# An antibody Fv against the serine face of a Serratia acyl carrier protein

The most distinctive residue of this site is the serine in the Asp-Ser-Leu motif, where acyl carrier proteins typically attach their phosphopantetheine arm. The target here is an acyl carrier protein from Serratia, and the binder is an antibody Fv. Every structure and outcome below is computed by prediction, and none is measured in an assay.

Target sequence: METIGQRVLGTLAKLQGINKSNMSIDADFFFDLEMDSLDRVEALTLLEQEFGMTIPLADAAKFSRVRDVVDYLTPHLSGV

Starting design: VH: DVQLQESGPGLVKPSQSLSLTCTVTGYSITGVNALNWIRQFPGNKLEWMGYIRRDGRTYYNPSLKSRISITRDTSKNQFFLQLNSVTTEDTATYYCAILVNGSEYWGQGTLVTVSA VL: DIVLTQSPTIMSVSPGEKVTLTCSASSSAVLPIMYWYQQKPGSSPKVWIYSASNLASGVPARFSGSGSGTSYSLTISSMEAEDAASYFCLQDYLADFTFGGGTKLELK

This is the structural model for those sequences.
């Protein structure tokens, strides 16, 4: 089974049209991934679909790098 | 070295179209996510006019949406601005800009004066 | 339509003084990306701060940015002569880019 980090990287790499092995978990959304705000909304929608959950926009607004997404999702998904 | 150069006529008459070219050297525009046009009015106020993404989609400032067109020619490594139905209020310095490998590159700017 | 208001329009400060420039949005956008640009006379604008608080490459550590929602600021802990420039905030909201009107920072 893929880790939460591998699933996040896979989702974002698919949006960017690159292989997930070429994306760092520490990638900055603006400078490293060159994502504008429209790309970030699209990414949020895909992450919600991948993980079957809603991410409040106020929380998503605090993400600046890929790791922030992983750190956010981990406690929300560990309650199984 | 990545460099951008704006070119085009410096004087345009009211009701005509303003057309500018951005020539990019040192990097292929096929590898750039967004190719931008920005203008700066007398009095230094800035306006982001729009951009064309790598996939060809365009996004325009709503205030210009009916008059603006941004296109590109990847074979010439150039992208273009067209602004229709200009007035004296379109007098500004026009810049092109891109983000490459974590650095933002702007042209030096070109002044376009709209005058009868 | 979001309006970014920067006050004051002109600020004169002495060397070594703390400087705070403000940028206020007329309403809070969903997932905005906020930037600050520095521009000196005769030059194009340069991105200075991105995502509200991150310094662009080469920006001196005396600069900082903060804010969220509708209120953002750029701070210089100790004014230097080279910091005299115009500063513009920029919001990216769903590819709708809005500049503030700018603050001209002058050395007294």
């Amino acid at each position: 089974m893929e880790t939460i980090g591998q699933r996040v990287l896979g989702t974002l790499a698919k949006l960017q049209g690159i292989n997930k092995s070429n994306m760092s978990i520490d990638a900055d959304f603006f400078f490293d991934l060159e994502m504008d705000s429209l790309d970030r909304v699209e990414a949020l929608t895909l992450l919600e679909q991948e993980f079957g959950m809603t991410i409040p926009l106020a929380d998503a607004a605090k993400f600046s790098r890929v790791r922030d997404v992983v750190d956010y999702l981990t406690p929300h998904l560990s309650g199984v | 070295d990545v460099q951008l150069q704006e070119s085009g006529p410096g004087l345009v008459k009211p009701s005509q179209s303003l057309s500018l070219t951005c020539t990019v050297t040192g990097y292929s525009i096929t590898g750039v996510n967004a190719l931008n046009w920005i203008r700066q009015f007398p009095g230094n106020k800035l306006e982001w006019m729009g951009y064309i993404r790598r996939d060809g989609r365009t996004y325009y400032n709503p205030s210009l949406k009916s008059r603006i067109s941004i296109t590109r020619d990847t074979s010439k490594n150039q992208f273009f601005l067209q602004l229709n139905s200009v007035t004296t209020e379109d007098t500004a310095t026009y810049y092109c800009a891109i983000l490459v490998n974590g650095s933002e590159y702007w042209g030096q700017g070109t002044l376009v004066t709209v005058s009868a | 339509d979001i309006v970014l208001t920067q006050s004051p329009t002109i600020m004169s400060v002495s060397p070594g003084e703390k400087v705070t420039l403000t940028c206020s949005a007329s309403s809070s956008a969903v997932l905005p990306i906020m930037y600050w640009y520095q521009q000196k006379p005769g030059s194009s604008p340069k991105v200075w701060i991105y995502s509200a608080s991150n310094l662009a490459s080469g920006v001196p550590a005396r600069f900082s940015g903060s804010g969220s929602g509708t209120s953002y600021s750029l701070t210089i802990s100790s004014m230097e002569a080279e910091d005299a420039a115009s500063y513009f905030c920029l919001q990216d909201y769903l590819a709708d880019f809005t500049f503030g009107g700018g603050t001209k920072l002058e050395l007294k």

Numbering runs sequentially along each chain rather than following an antibody scheme. On the target, the serine is S37, at the start of a helix that continues through L38, D39, R40 and V41. Before it lie F30, F31 and an acidic loop bearing E34 and D36, while L57, A60 and A61 form a nonpolar patch nearby. Each design is built from, and compared with, the working design, meaning the best one so far.

## The rim and the acidic loop

Light-chain V30D changes a CDR-L1 valine that rests against target L57. On assessment, the binder is predicted to perform like the working design, so the mutation is set aside. The aspartate still rests on L57, which suggests that this contact does not require a hydrophobic side chain.

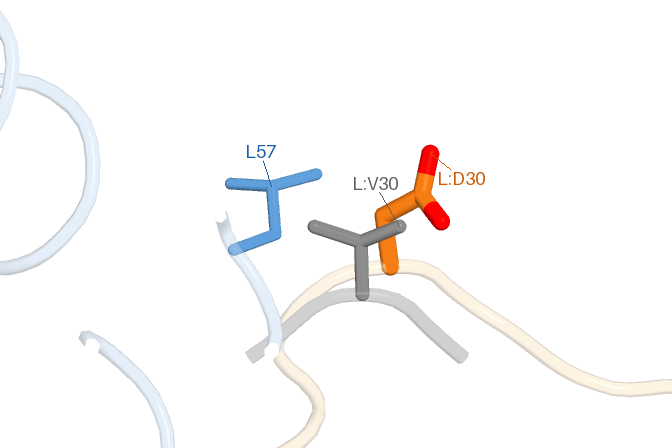
Light-chain V30D beside target L57, with the old side chain in gray, the new one in orange and the target's residues in blue. These views use one predicted model apiece and draw its polar contacts as dashes; some don't hold up in repeat predictions, and the text doesn't count them.

In heavy-chain N33Y+G102N, the CDR-H1 asparagine hydrogen-bonds to both the side chain and backbone of target E34, and the CDR-H3 glycine grazes target F31 and E34. As a result of the pair, predicted affinity decreases, and both are dropped. The complex cannot be modelled reliably. Either larger side chain might crowd the loop around E34.

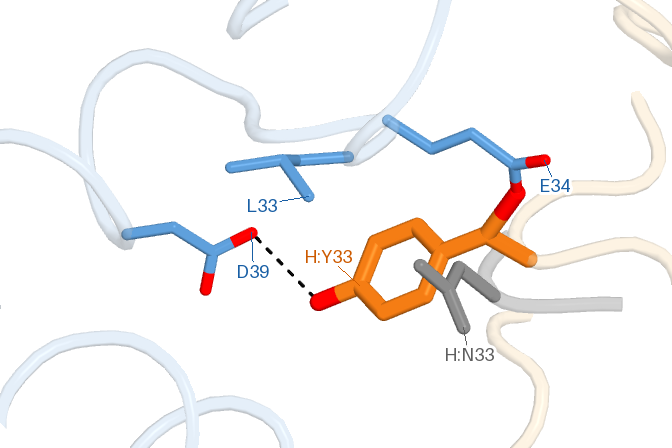
Heavy-chain N33Y with target L33, E34 and D39.

Heavy-chain N33Q+R53K changes that same asparagine, along with a CDR-H2 arginine that forms salt bridges to target D36 and D39. This pair is expected to leave the strength of the complex unchanged, and it is not adopted. The glutamine still lies against E34 and bonds to it through its own backbone, while the lysine bridges only to D39. Keeping an amide and a positive charge may preserve enough of the original chemistry.

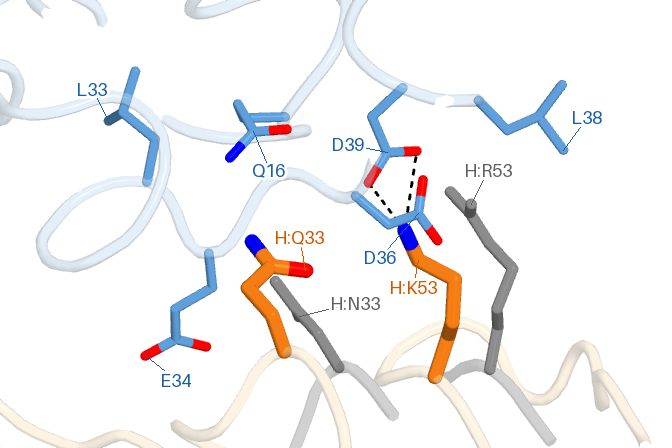
Heavy-chain N33Q+R53K with target E34, D36 and D39.

Heavy-chain A34I enlarges a CDR-H1 alanine with no consistent target contact. The binder is predicted to match the working design, which stays as it is. The isoleucine reaches target D36, but heavy-chain N101 loses its backbone hydrogen bond to target E34, so the small shifts may cancel.

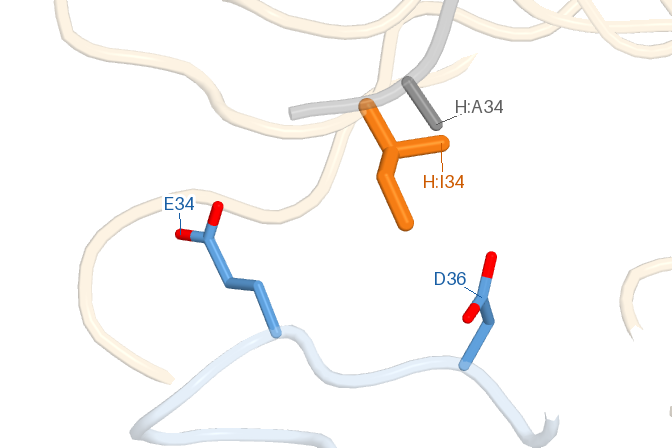
Heavy-chain A34I with target E34 and D36.

Heavy-chain N101D alters the CDR-H3 residue that makes that backbone bond to target E34. Predicted affinity holds, and the mutation is left behind. The aspartate only brushes E34, while heavy-chain N33 gains hydrogen bonds to target E34 and the backbone of target L33, perhaps compensating.

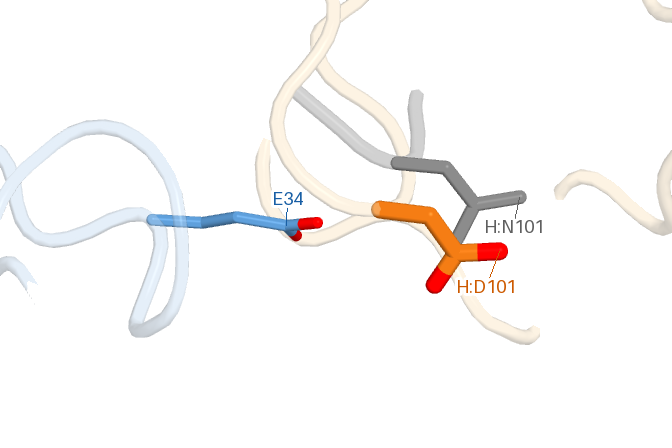
Heavy-chain N101D beside target E34.

## The serine helix and its neighbors

The next design combines heavy-chain Y59R+L99Q with light-chain D92N+A95G. Heavy-chain Y59 lies against target L38, and L99 against target F30 and E34. In CDR-L3, D92 hydrogen-bonds to the side chain and backbone of target S37, which also bonds to the backbone of light-chain A95. The combination is expected to weaken the complex greatly and is discarded. No dependable binding arrangement emerges. Nonpolar packing and the serine's partners are disturbed together, so no single mutation can be blamed.

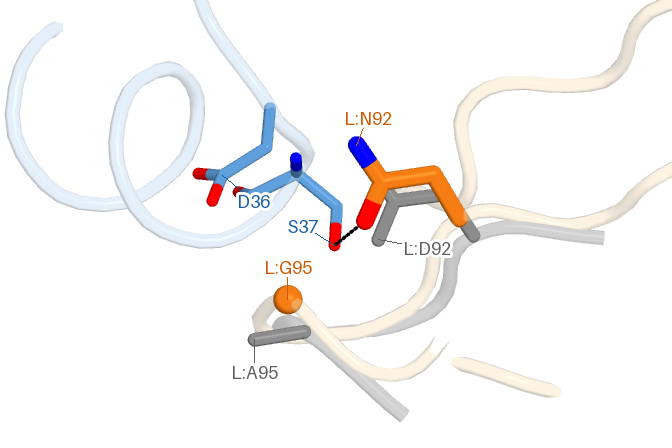
Light-chain D92N+A95G with target D36 and S37.

Heavy-chain R53K+light-chain V30D revisits the arginine bridging target D36 and D39 and the valine touching target L57. The binder is predicted to outperform the working design, and both mutations are carried forward. The lysine bridges to D39 and the aspartate stays on L57. Heavy-chain N33 gains a hydrogen bond to D39 and light-chain L31 reaches L57, although light-chain A95 loses its bond to target S37. Each mutation appeared earlier in a neutral design, and these contacts do not clearly explain the gain.

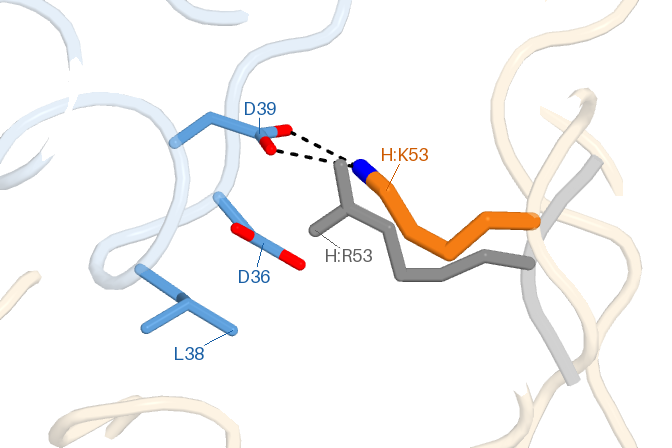
Heavy-chain R53K with target D36, L38 and D39.

Light-chain L31F replaces a CDR-L1 leucine lying on target L57, A60 and A61. With this mutation, predicted affinity increases, and it joins the working design. The phenylalanine keeps those contacts and extends to target S37, R40 and V41. Its broad ring probably fills the space between the serine helix and the nonpolar patch better than leucine does.

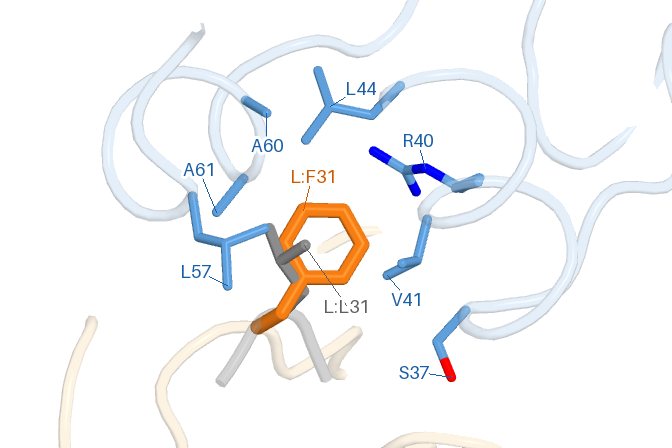
Light-chain L31F among target S37, R40, V41, L44, L57, A60 and A61.

Heavy-chain A34I now returns with light-chain Y35I+Y50E+L94Y. The alanine has no lasting contact, and light-chain Y35 touches target F30. Framework residue Y50 lies on target D28, F30 and F31 and hydrogen-bonds to D28, while L94 touches target L38 and bonds through its backbone to target S37. The set is expected to strengthen the complex, and all of it is kept.

Heavy-chain I34 now packs against target E34 and makes a backbone bond to it. Light-chain I35 covers target F30 and F31, E50 retains only F31, and Y94 adds target V41 to the leucine's contacts. Broader packing at positions 34, 35 and 94 is a plausible cause, but the contributions cannot be separated.

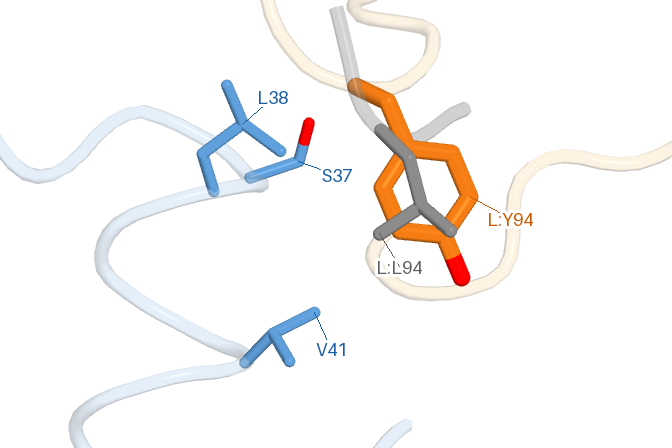
Light-chain L94Y with target S37, L38 and V41.

Light-chain D92Y changes, on its own, the aspartate that hydrogen-bonds to the side chain and backbone of target S37. The binder is predicted to fall far below the working design, so the aspartate stays. The tyrosine keeps the bond to the serine's backbone and touches target F30 and D36, but the bond to the hydroxyl is gone. Heavy-chain N33 and I34 also lose contacts with target E34. A compact carboxylate probably suits the start of this helix, whereas a ring disturbs the fit more widely.

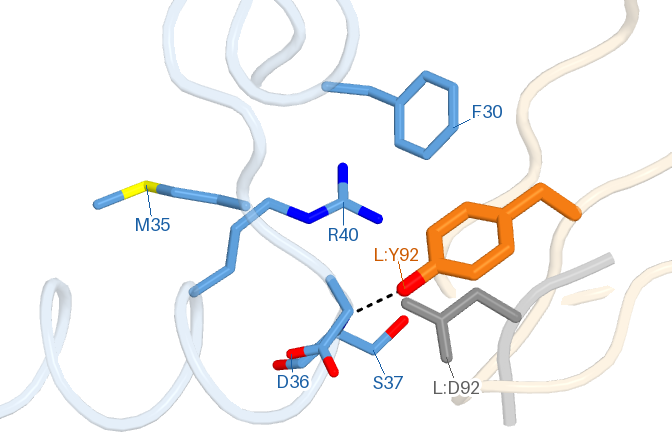
Light-chain D92Y with target F30, D36, S37 and R40.

Light-chain I35T+D92R changes the isoleucine on target F30 and F31 together with the same partner of target S37. Predicted affinity decreases sharply, and neither is retained. The model finds no reliable placement for the binder. Arginine is long and cannot accept hydrogen bonds as aspartate does, which fits the tyrosine result, but threonine's smaller nonpolar surface may also contribute.

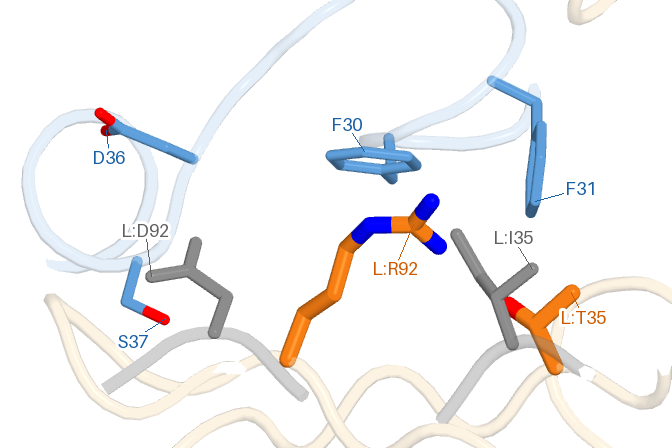
Light-chain I35T+D92R with target F30, F31, D36 and S37.

## The flanks of the site

In heavy-chain Y59V+light-chain S51N, the tyrosine rests on target L38 and the CDR-L2 serine sits just within reach of target D28. The pair is expected to weaken the complex and is not kept. The asparagine hydrogen-bonds to D28, but the valine no longer holds L38, and light-chain Y94 loses target V41. The lost packing on the helix may outweigh an exposed hydrogen bond.

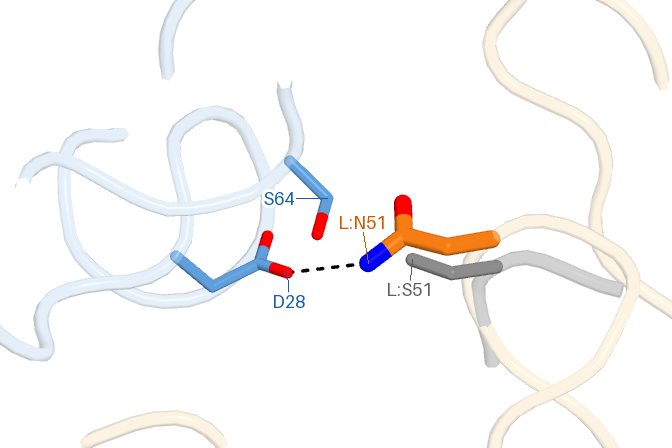
Light-chain S51N with target D28 and S64.

Heavy-chain R54G+E104Q removes a CDR-H2 arginine bonded to the backbone of target Q16 and neutralizes a CDR-H3 glutamate that skims target F30. The binder is predicted to surpass the working design, and both mutations go forward. Neither new residue makes a consistent contact. Instead, heavy-chain R57 takes over the bond to Q16, and heavy-chain N33 meets target G17. The glycine may let CDR-H2 settle closer, or losing the glutamate may ease repulsion from this acidic face.

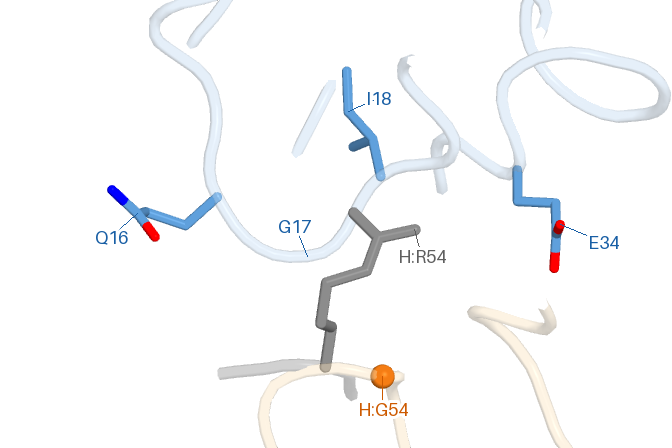
Heavy-chain R54G with target Q16, G17, I18 and E34.

Heavy-chain G31R+light-chain F97L alters a CDR-H1 glycine at the fringe of target N19 and E34, and a CDR-L3 phenylalanine lying on target F30 and D36. Predicted affinity decreases, so the working design stands. The arginine remains as marginal as the glycine, while the leucine loses both of the ring's contacts. That lost packing is the likelier cause, though it is not tested alone.

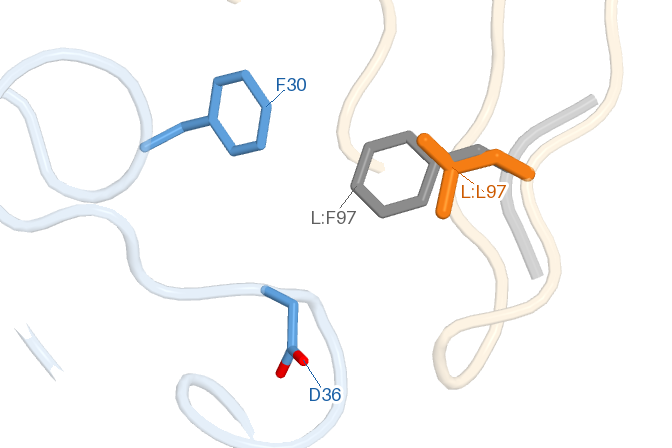
Light-chain F97L with target F30 and D36.

Light-chain D96N neutralizes a CDR-L3 aspartate that has no regular contact with the target. It is expected to strengthen the complex and is adopted. The asparagine makes no steady contact either, but heavy-chain I34 reaches target F30, and heavy-chain K53 bonds to the backbones of target G17 and E34. The effect appears indirect, perhaps through less repulsion from the acidic target.

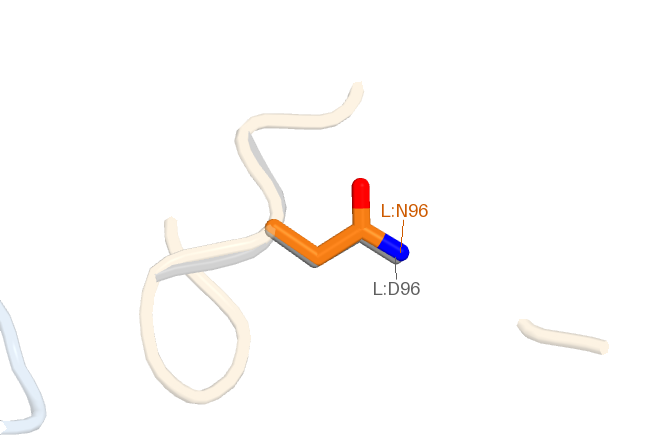
Light-chain D96N, with no target residue near enough to be drawn.

In heavy-chain N33L+Y59D, the asparagine touches target G17, I18 and E34 and hydrogen-bonds to the last two, while the tyrosine covers target L38. The binder is predicted to underperform the working design by a wide margin, and both mutations are rejected. The leucine keeps only its packing on E34, and the aspartate gives up L38 and sits close to target D36. Lost hydrogen bonds, lost packing and charge repulsion could all contribute.

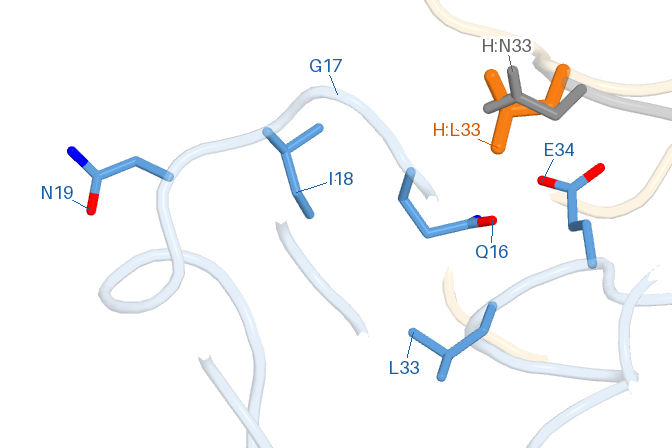
Heavy-chain N33L with target G17, I18 and E34.

## The interface as a whole

The best design carries heavy-chain A34I+R53K+R54G+E104Q and light-chain V30D+L31F+Y35I+Y50E+L94Y+D96N. It is predicted to bind far better than the starting design, and its interface is modelled with confidence.

Final design: VH: DVQLQESGPGLVKPSQSLSLTCTVTGYSITGVNILNWIRQFPGNKLEWMGYIKGDGRTYYNPSLKSRISITRDTSKNQFFLQLNSVTTEDTATYYCAILVNGSQYWGQGTLVTVSA VL: DIVLTQSPTIMSVSPGEKVTLTCSASSSADFPIMIWYQQKPGSSPKVWIESASNLASGVPARFSGSGSGTSYSLTISSMEAEDAASYFCLQDYYANFTFGGGTKLELK

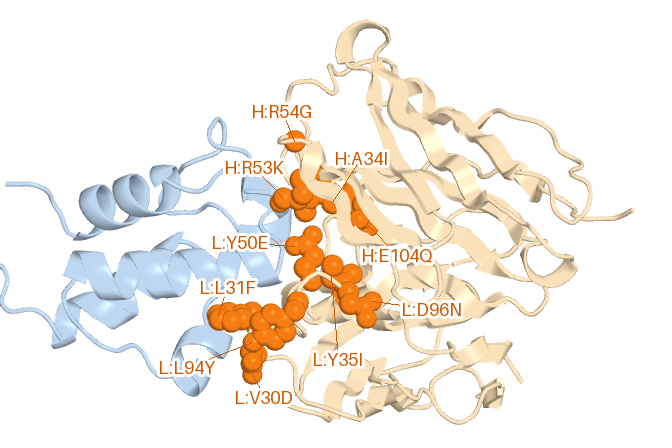
The whole final complex, with the target in pale blue, the binder in pale orange and the side chains that differ from the start as orange spheres.

At target S37, the predictions favor a compact hydrogen-bond acceptor, light-chain D92, supported by the backbone of light-chain Y94 and A95. Around it they favor aromatic side chains: light-chain F31 between the helix and target L57, and light-chain Y94 and heavy-chain Y59 on target L38. Target F30 and F31 are covered by nonpolar residues, including heavy-chain L99 and light-chain I35 and F97.

Along the target's loops, the predictions favor an amide at heavy-chain 33, nonpolar packing from heavy-chain I34 on target E34, and positive charges at heavy-chain 53 and 57 facing the target's D36 and D39 pair. They also favor a neutral residue at light-chain 96, although added acids are tolerated at light-chain 30 and heavy-chain 101.

The clearest thing to avoid is a bulky replacement for light-chain D92. The predictions also argue against giving up the rings at heavy-chain 59 and light-chain 97, or putting a hydrophobic residue at heavy-chain 33, though that evidence comes only from combined mutations.